# Nanobody mutations at the surface of a helix-turn-helix protein

The target was a helix-turn-helix protein from Alphaproteobacteria, possibly a single domain of it.

Target sequence: MTPDQVLSIREALDLTQAELASVMGYGKAVRVSELERGARKPSPAAERLLKAYAAGYRPDDWPKVVSKKGADNG

Starting nanobody, numbered sequentially along the chain: QVQLQESGGGLVQAGSSLRLACAATGSTSSISQMGWYRQAPGKQRGMVAIIGRKGRSLYADSVKGRFTISRDNAKNTVYLQMNSLKPEDTATYYCHAVERRYGGPFGGAANYWGQGTQVTVSS

Here is the predicted structure of the unmutated complex.
């Protein structure tokens, strides 16, 4: 799985790097940044989980909207 | 709660185009990712295309270059433009939406599915 594929899945799922890190079981968003920059390759388990999310799997702890509702961005 | 209403399916000849639409109504303020899935007889439901609110899309390999997903966030509507249709594209097409809840005590998402629209491609 390429860095661009990781980025495309994350953005298509409408997640920030921190949010994806949470549902991947990573401690920090930098781990997702490393995958998207090509500094690390995702493990086989991480690839399968990313593919499961793309296929529609949503665990019960899928990230909530935790920032301001976009009003300050706009 | 969110209701999804699909339209645009039908019977067409191979090589034709169709455009599917799916409008979300109800409590739509927290809809994030939307997408299209399909199921042919004897197969499991599979992803066709998904799209985030910022417009990033992902496609199944079998439809890349032929199908285009798009969305209108103001209308909470997702579209699937299907070009160069093949008999293998014959399936029931389902709209999918993920609602991400603001500040709720449990769970971060609800999944909604449409009832499906039939696309049949004859050779």
């Amino acid at each position: 799985m390429t860095p661009d594929q990781v980025l495309s899945i994350r953005e298509a799922l409408d997640l920030t790097q921190a949010e994806l890190a949470s549902v991947m079981g990573y401690g920090k968003a930098v781990r997702v940044s490393e995958l998207e920059r090509g500094a690390r390759k995702p493990s086989p388990a991480a690839e399968r989980l990313l593919k499961a999310y793309a296929a529609g799997y949503r665990p019960d702890d899928w990230p909530k909207v935790v920032s301001k509702k976009g009003a300050d961005n706009g | 709660q969110v209701q999804l209403q699909e339209s645009g399916g039908g019977l067409v000849q191979a090589g034709s185009s169709l455009r599917l639409a799916c409008a979300a109504t109800g409590s739509t303020s927290s809809i994030s990712q939307m997408g299209w899935y399909r199921q042919a007889p004897g197969k499991q439901r599979g992803m066709v295309a998904i799209i985030g609110r910022k417009g990033r899309s992902l496609y199944a390999d079998s439809v890349k270059g032929r199908f285009t997903i798009s969305r209108d966030n103001a209308k909470n509507t997702v579209y699937l433009q299907m070009n160069s249709l093949k008999p293998e594209d014959t399936a029931t097409y389902y709209c999918h939406a993920v609602e991400r809840r603001y500040g709720g005590p449990f769970g971060g998402a609800a999944n909604y599915w449409g009832q499906g629209t039939q696309v049949t491609v004859s050779s």

All structures and binding outcomes described here were computed rather than measured.

## The middle of CDR3

Introduced together into the nanobody's CDR3, H96D and Y102E were predicted to be a neutral change for binding. His96 had only grazed the target's Arg58, and Asp96 made no lasting contact. Tyr102 had rested against target Val65, whereas Glu102 lay against Ser67 and hydrogen-bonded to it. The backbone of binder Gly104 lost its hydrogen bond to target Lys64. These gains and losses may have cancelled, and the starting design was retained.

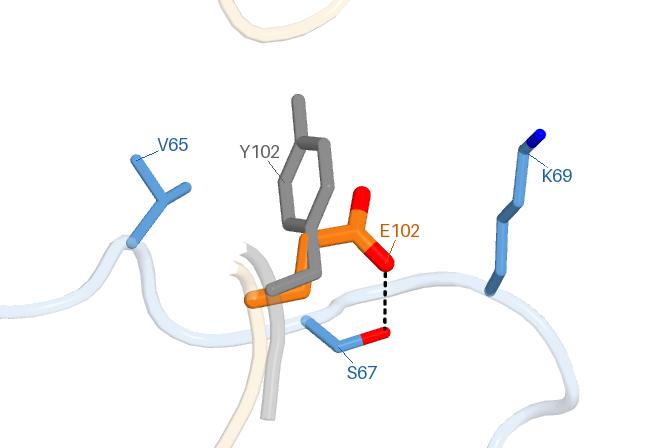
Y102E is shown near target Val65, Ser67 and Lys69, with the old side chain in gray, the new one in orange and target residues in blue. Only one of the repeated predictions is pictured each time, with dashes for its possible hydrogen bonds; some don't hold up in repeat predictions, and the text doesn't count them.

The Y102R variant was predicted to bind tighter than the starting design. Arginine, whose long aliphatic stem can cover a nonpolar neighbour, kept the contact that tyrosine had made with target Val65. Elsewhere, binder Ala109 came against target Arg58, while framework Tyr37 left target Gly56. These small changes did not clearly explain the gain. The variant became the best design so far.

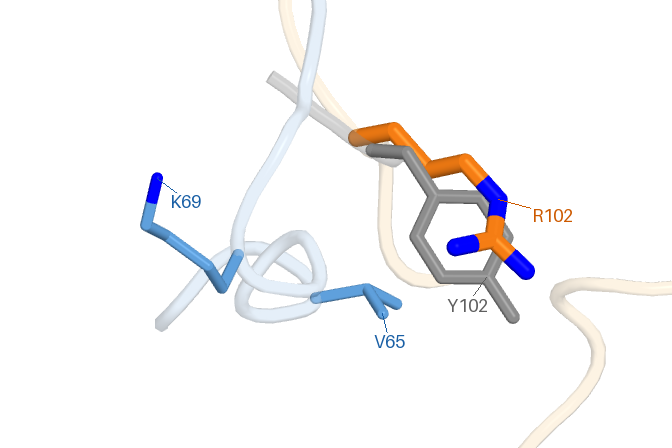
Y102R is shown with target Val65 and Lys69.

The G104L variant, built on that design, lost predicted affinity. The backbone of Gly104 had hydrogen-bonded to target Lys64, but Leu104 found no stable partner. Binder Arg100 also lost its hold on target Pro63 and Lys64, and Tyr37 its hydrogen bond to target Ala54. New contacts from CDR2 and the framework did not compensate. Glycine may have allowed a loop shape that leucine could not adopt, and it was kept.

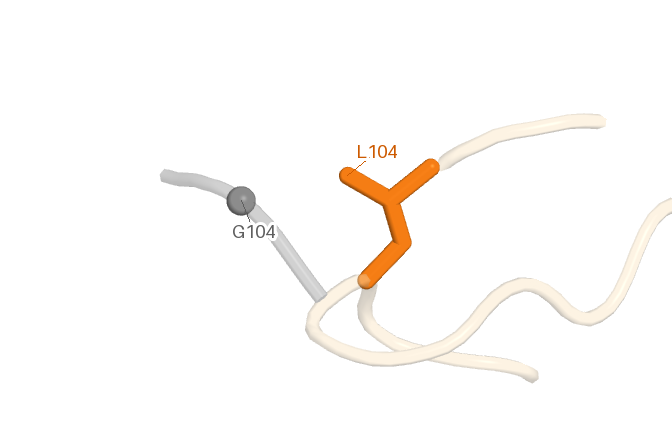
G104L is shown with the old binder laid onto the new pose and no target residue near enough to be drawn.

## Around target Asp14 and Arg58

Under R53D in CDR2 and V98W in CDR3, the modelled affinity moved downward. Arg53 had lain against target Asp14, and Asp53 stayed there, bringing like charges together. Trp98 touched target Arg58, as valine had, while binder residues 100 to 102 lost contacts with target Pro63 and Val65. Either charge repulsion or the bulk of tryptophan could have been responsible, and neither mutation was carried forward.

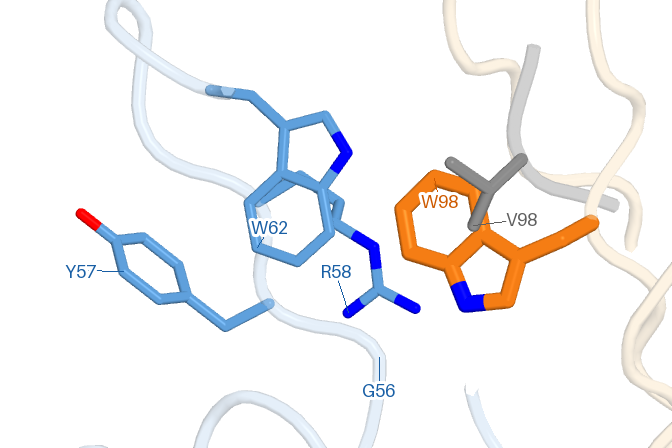
V98W is shown among target Gly56, Tyr57, Arg58 and Trp62.

With R53S alone in place, the binder was predicted to match the best design so far. Serine replaced the packing of arginine against target Asp14 with a hydrogen bond to that residue. A positive charge therefore seemed dispensable here, at least when a small polar group could engage the aspartate. With no gain from the exchange, Arg53 remained.

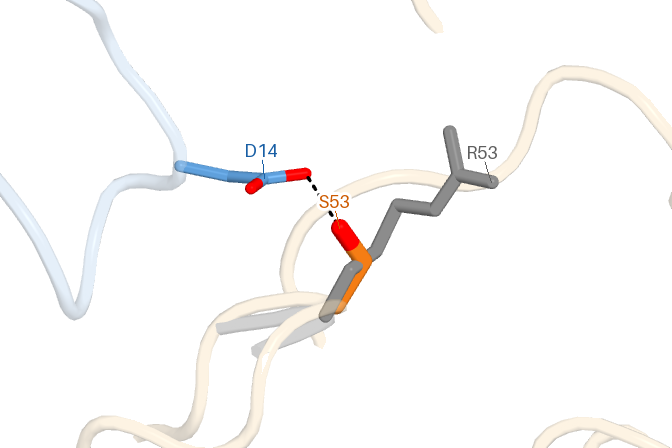
R53S is shown beside target Asp14.

## The glycines of CDR3

The G108D mutation reduced predicted affinity for the target. Gly108 had formed a backbone-to-backbone hydrogen bond with target Asp60, whereas Asp108 held no consistent contact. The binder shifted, and its Arg100 and Arg101 lost interactions along target residues 63 to 65. An acidic side chain may have been unwelcome near Asp60, or the loop may have needed glycine's flexibility. The mutation was dropped.

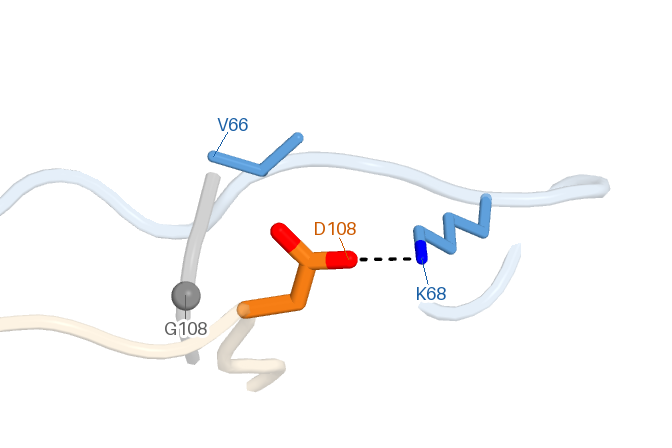
G108D is shown near target Val66 and Lys68, with the old binder laid onto the new pose.

The pair G107L and G108E was a predicted setback for binding. Gly107 had only brushed target Asp60 and Lys64, and Leu107 instead met Glu19. Glu108 lay against target Val66, giving up the backbone bond to Asp60. The binder again moved, gaining some contacts but losing the hydrogen bonds from its Tyr37 and Arg100 to target Ala54 and Pro63. Although the mutations could not be separated, the result was consistent with a preference for glycine at 108. Both glycines stayed.

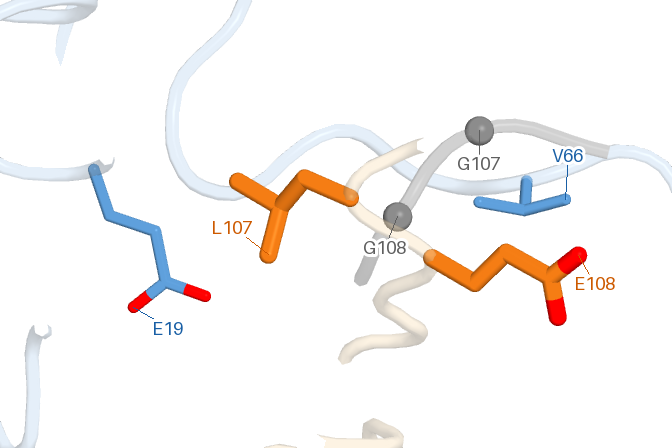
G107L and G108E are shown with target Glu19 and Val66, the old binder being laid onto the new pose.

The G103S variant and the best design so far were predicted to bind about equally. Serine, like glycine, made only marginal contact with target Lys64. This position apparently had room for a small side chain but offered it no useful partner, and Gly103 was retained.

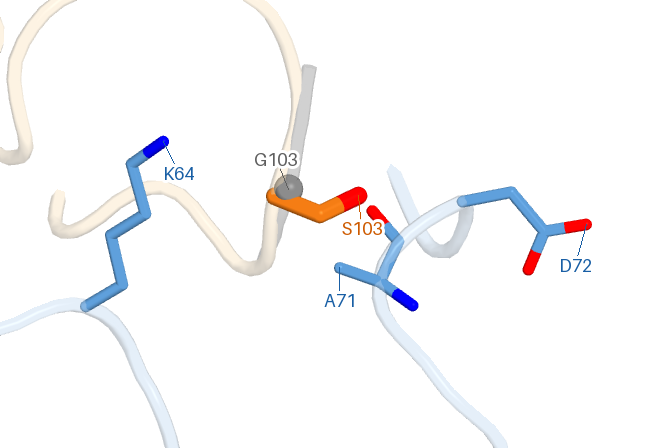
G103S is shown near target Lys64, Ala71 and Asp72.

## CDR1 and CDR3 along target Leu13 to Glu19

The variant carrying S32G and Q33R in CDR1 gained predicted affinity. Ser32 had pressed against target Asp14, which Gly32 scarcely reached. Gln33 had contacted target Leu13 and hydrogen-bonded to Arg58. Arg33 kept the Leu13 contact and added a hydrogen bond to its backbone, although it placed a positive charge near Arg58.

The binder also settled differently: its Met47 met target Ala55 and Gly56, its Ile50 moved from Ala12 to Leu13, and its Tyr37 left Ala54 and Ala55. This new fit may have outweighed the repulsion, but neither mutation could be credited alone. Both were carried forward.

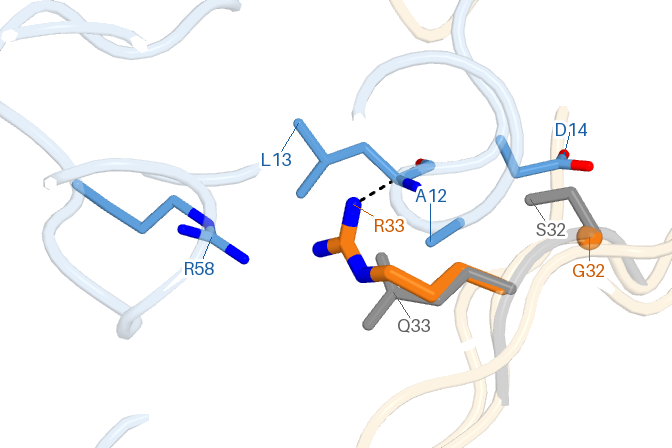
S32G and Q33R are shown with target Ala12, Leu13, Asp14 and Arg58, the old binder being laid onto the new pose.

Under R100M in CDR3, the computed affinity fell. In the best design so far, Arg100 formed salt bridges with target Asp14 and Glu19 and hydrogen-bonded to the Asp14 backbone. Methionine, long but uncharged, only skimmed Asp14, and the binder shifted. The result suggested that arginine's guanidinium group anchored the loop to this acidic patch, and Arg100 was kept.

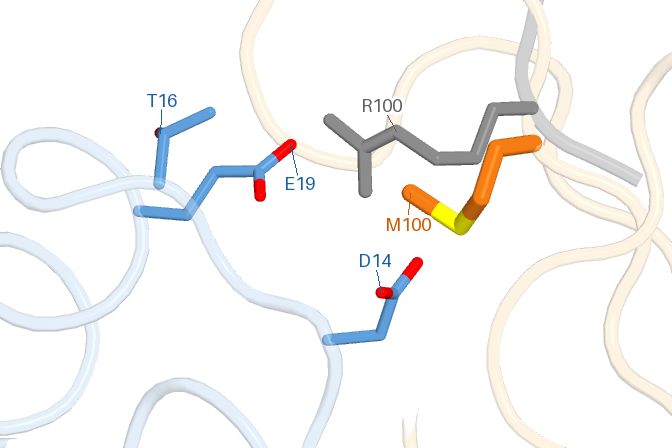
R100M is shown with target Asp14, Thr16 and Glu19.

With A109W in place, the binder was predicted to outbind the best design so far. Ala109 had made only a glancing contact with target Val65, while tryptophan lay against Leu15 and Glu19. Its broad ring probably covered nonpolar surface on the leucine and the glutamate's stem that alanine was too small to reach. Trp109 joined Arg102, Gly32 and Arg33 in the best design so far.

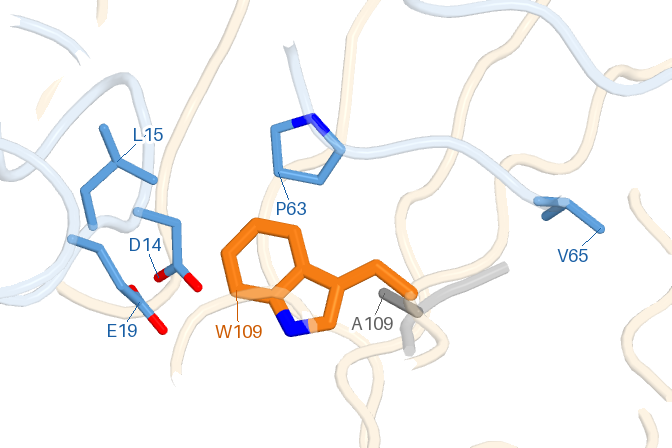
A109W is shown among target Asp14, Leu15, Glu19, Pro63 and Val65.

## The target's first helix and the neighbouring acidic patch

The R56S mutation in CDR2 was neutral with respect to predicted affinity. Arg56 had formed salt bridges with target Asp4 and Glu11, hydrogen-bonded to Ser8, and lain along Ser8, Glu11 and Ala12. Serine lost the salt bridges but still touched Glu11 and Ala12 and bonded to the Ser8 backbone. Binder Arg33, Asn111 and Trp113 meanwhile gained contacts with target Asp72 or Asn73. The salt bridges may have been worth little, or their loss may have been offset. Arg56 remained.

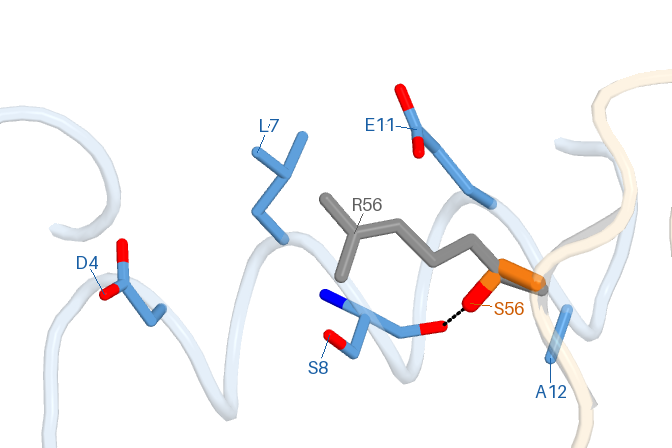
R56S is shown against target Asp4, Leu7, Ser8, Glu11 and Ala12.

Introduced into CDR2, I51L was a setback for predicted binding. Both isoleucine and leucine lay at the very edge of contact with target Ala12. However, binder Arg53 lost its backbone hydrogen bond to target Asp14, and Arg100 lost its salt bridge to that residue. The effect was probably indirect, with isoleucine's branching helping to position the loop. Ile51 was kept.

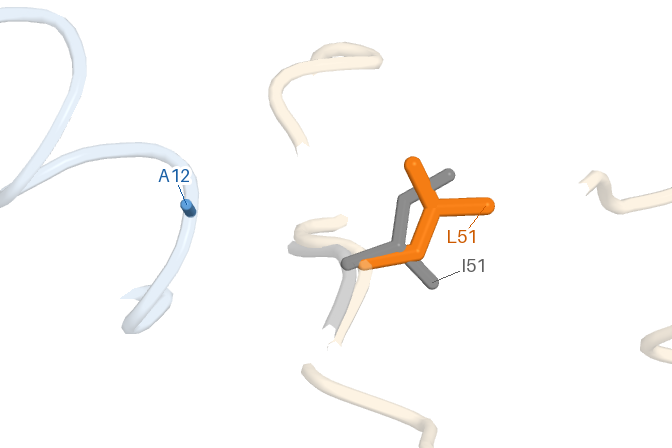
I51L is shown near target Ala12.

The R100Y variant was predicted to bind far more weakly than the best design so far. Tyrosine lay against target Asp14 and hydrogen-bonded to its side chain and backbone, but could not replace arginine's salt bridges to Asp14 and Glu19. The binder shifted, its Phe106 left target Val23, its Trp109 left Glu19, and its Arg53 lost the backbone bond to Asp14. Hydrogen bonding alone seemed insufficient at this position, and the mutation was discarded.

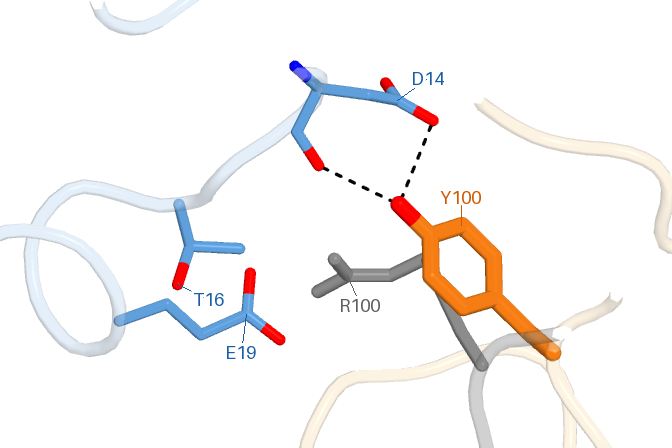
R100Y is shown with target Asp14, Thr16 and Glu19.

The R56K variant kept its predicted affinity. Lysine rested on target Glu11 and Ala12 without arginine's salt bridges or its hydrogen bond to Ser8. Taken with R56S, this suggested that those polar contacts contributed little, perhaps because water competed for them. The best design so far was unchanged.

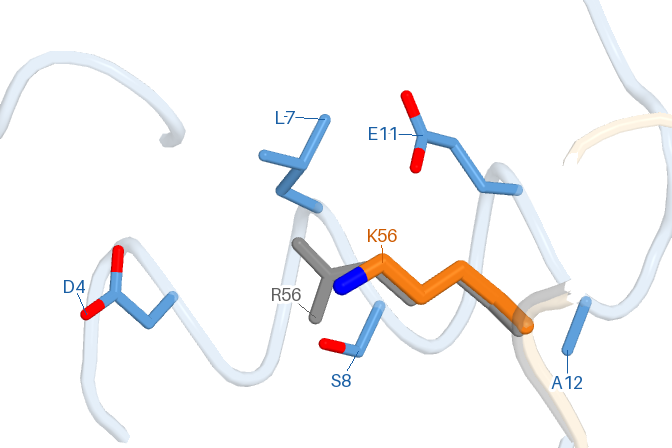
R56K is shown against target Asp4, Leu7, Ser8, Glu11 and Ala12.

Under G32K and R100K together, the modelled affinity dropped sharply. Lys32 reached target Asp14, which glycine had hardly touched, and the backbone of binder Arg33 gained a hydrogen bond there. Lys100, despite its positive charge, kept none of arginine's contacts with Asp14 and Glu19. Arginine's forked tip may have been needed to span these acids, although Lys32 could also have contributed to the loss. Neither mutation was kept.

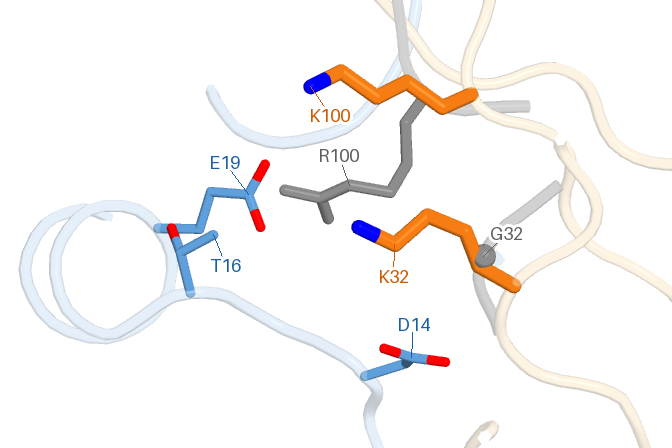
G32K and R100K are shown with target Asp14, Thr16 and Glu19.

## The interface as a whole

The best design overall carried S32G, Q33R, Y102R and A109W. It was predicted to bind far better than the starting nanobody, and its interface was modelled with confidence.

Final sequence: QVQLQESGGGLVQAGSSLRLACAATGSTSSIGRMGWYRQAPGKQRGMVAIIGRKGRSLYADSVKGRFTISRDNAKNTVYLQMNSLKPEDTATYYCHAVERRRGGPFGGWANYWGQGTQVTVSS

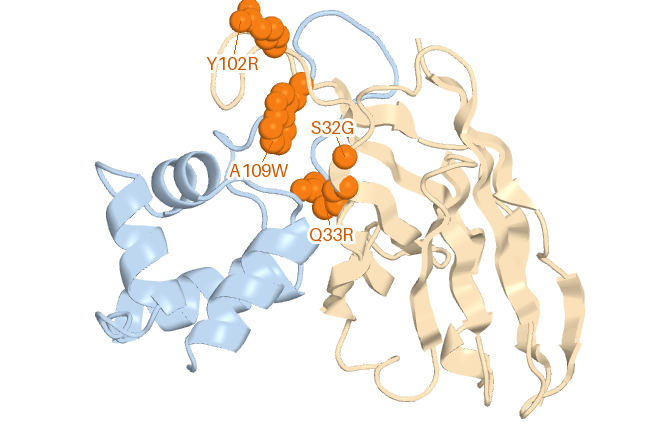
The final complex is shown with the target in pale blue, the binder in pale orange and the side chains that differ from the start as orange spheres.

The predictions favored a binder centred on the target's stretch from Ala12 to Glu19. The clearest preference was for arginine at binder position 100, bridging target Asp14 and Glu19. Beside it, a large aromatic residue at 109 was favored over alanine, covering target Leu15 and Glu19 along with binder Phe106. Gly32 and Arg33 were favored as a pair near target Leu13, and Ile51 appeared to support CDR2, whose backbone bonded to target Ala12 and Asp14. Arginine was also preferred at 102, although it had no clear contact in the final model.

Binder positions 53 and 103 tolerated serine, and 56 tolerated serine or lysine, so not every salt bridge mattered equally. The predictions argued against replacing Arg100, exchanging Ile51 for leucine, or putting leucine at 104 or an acid at 108 in place of glycine. Less certainly, they also disfavored an acidic side chain facing target Asp14.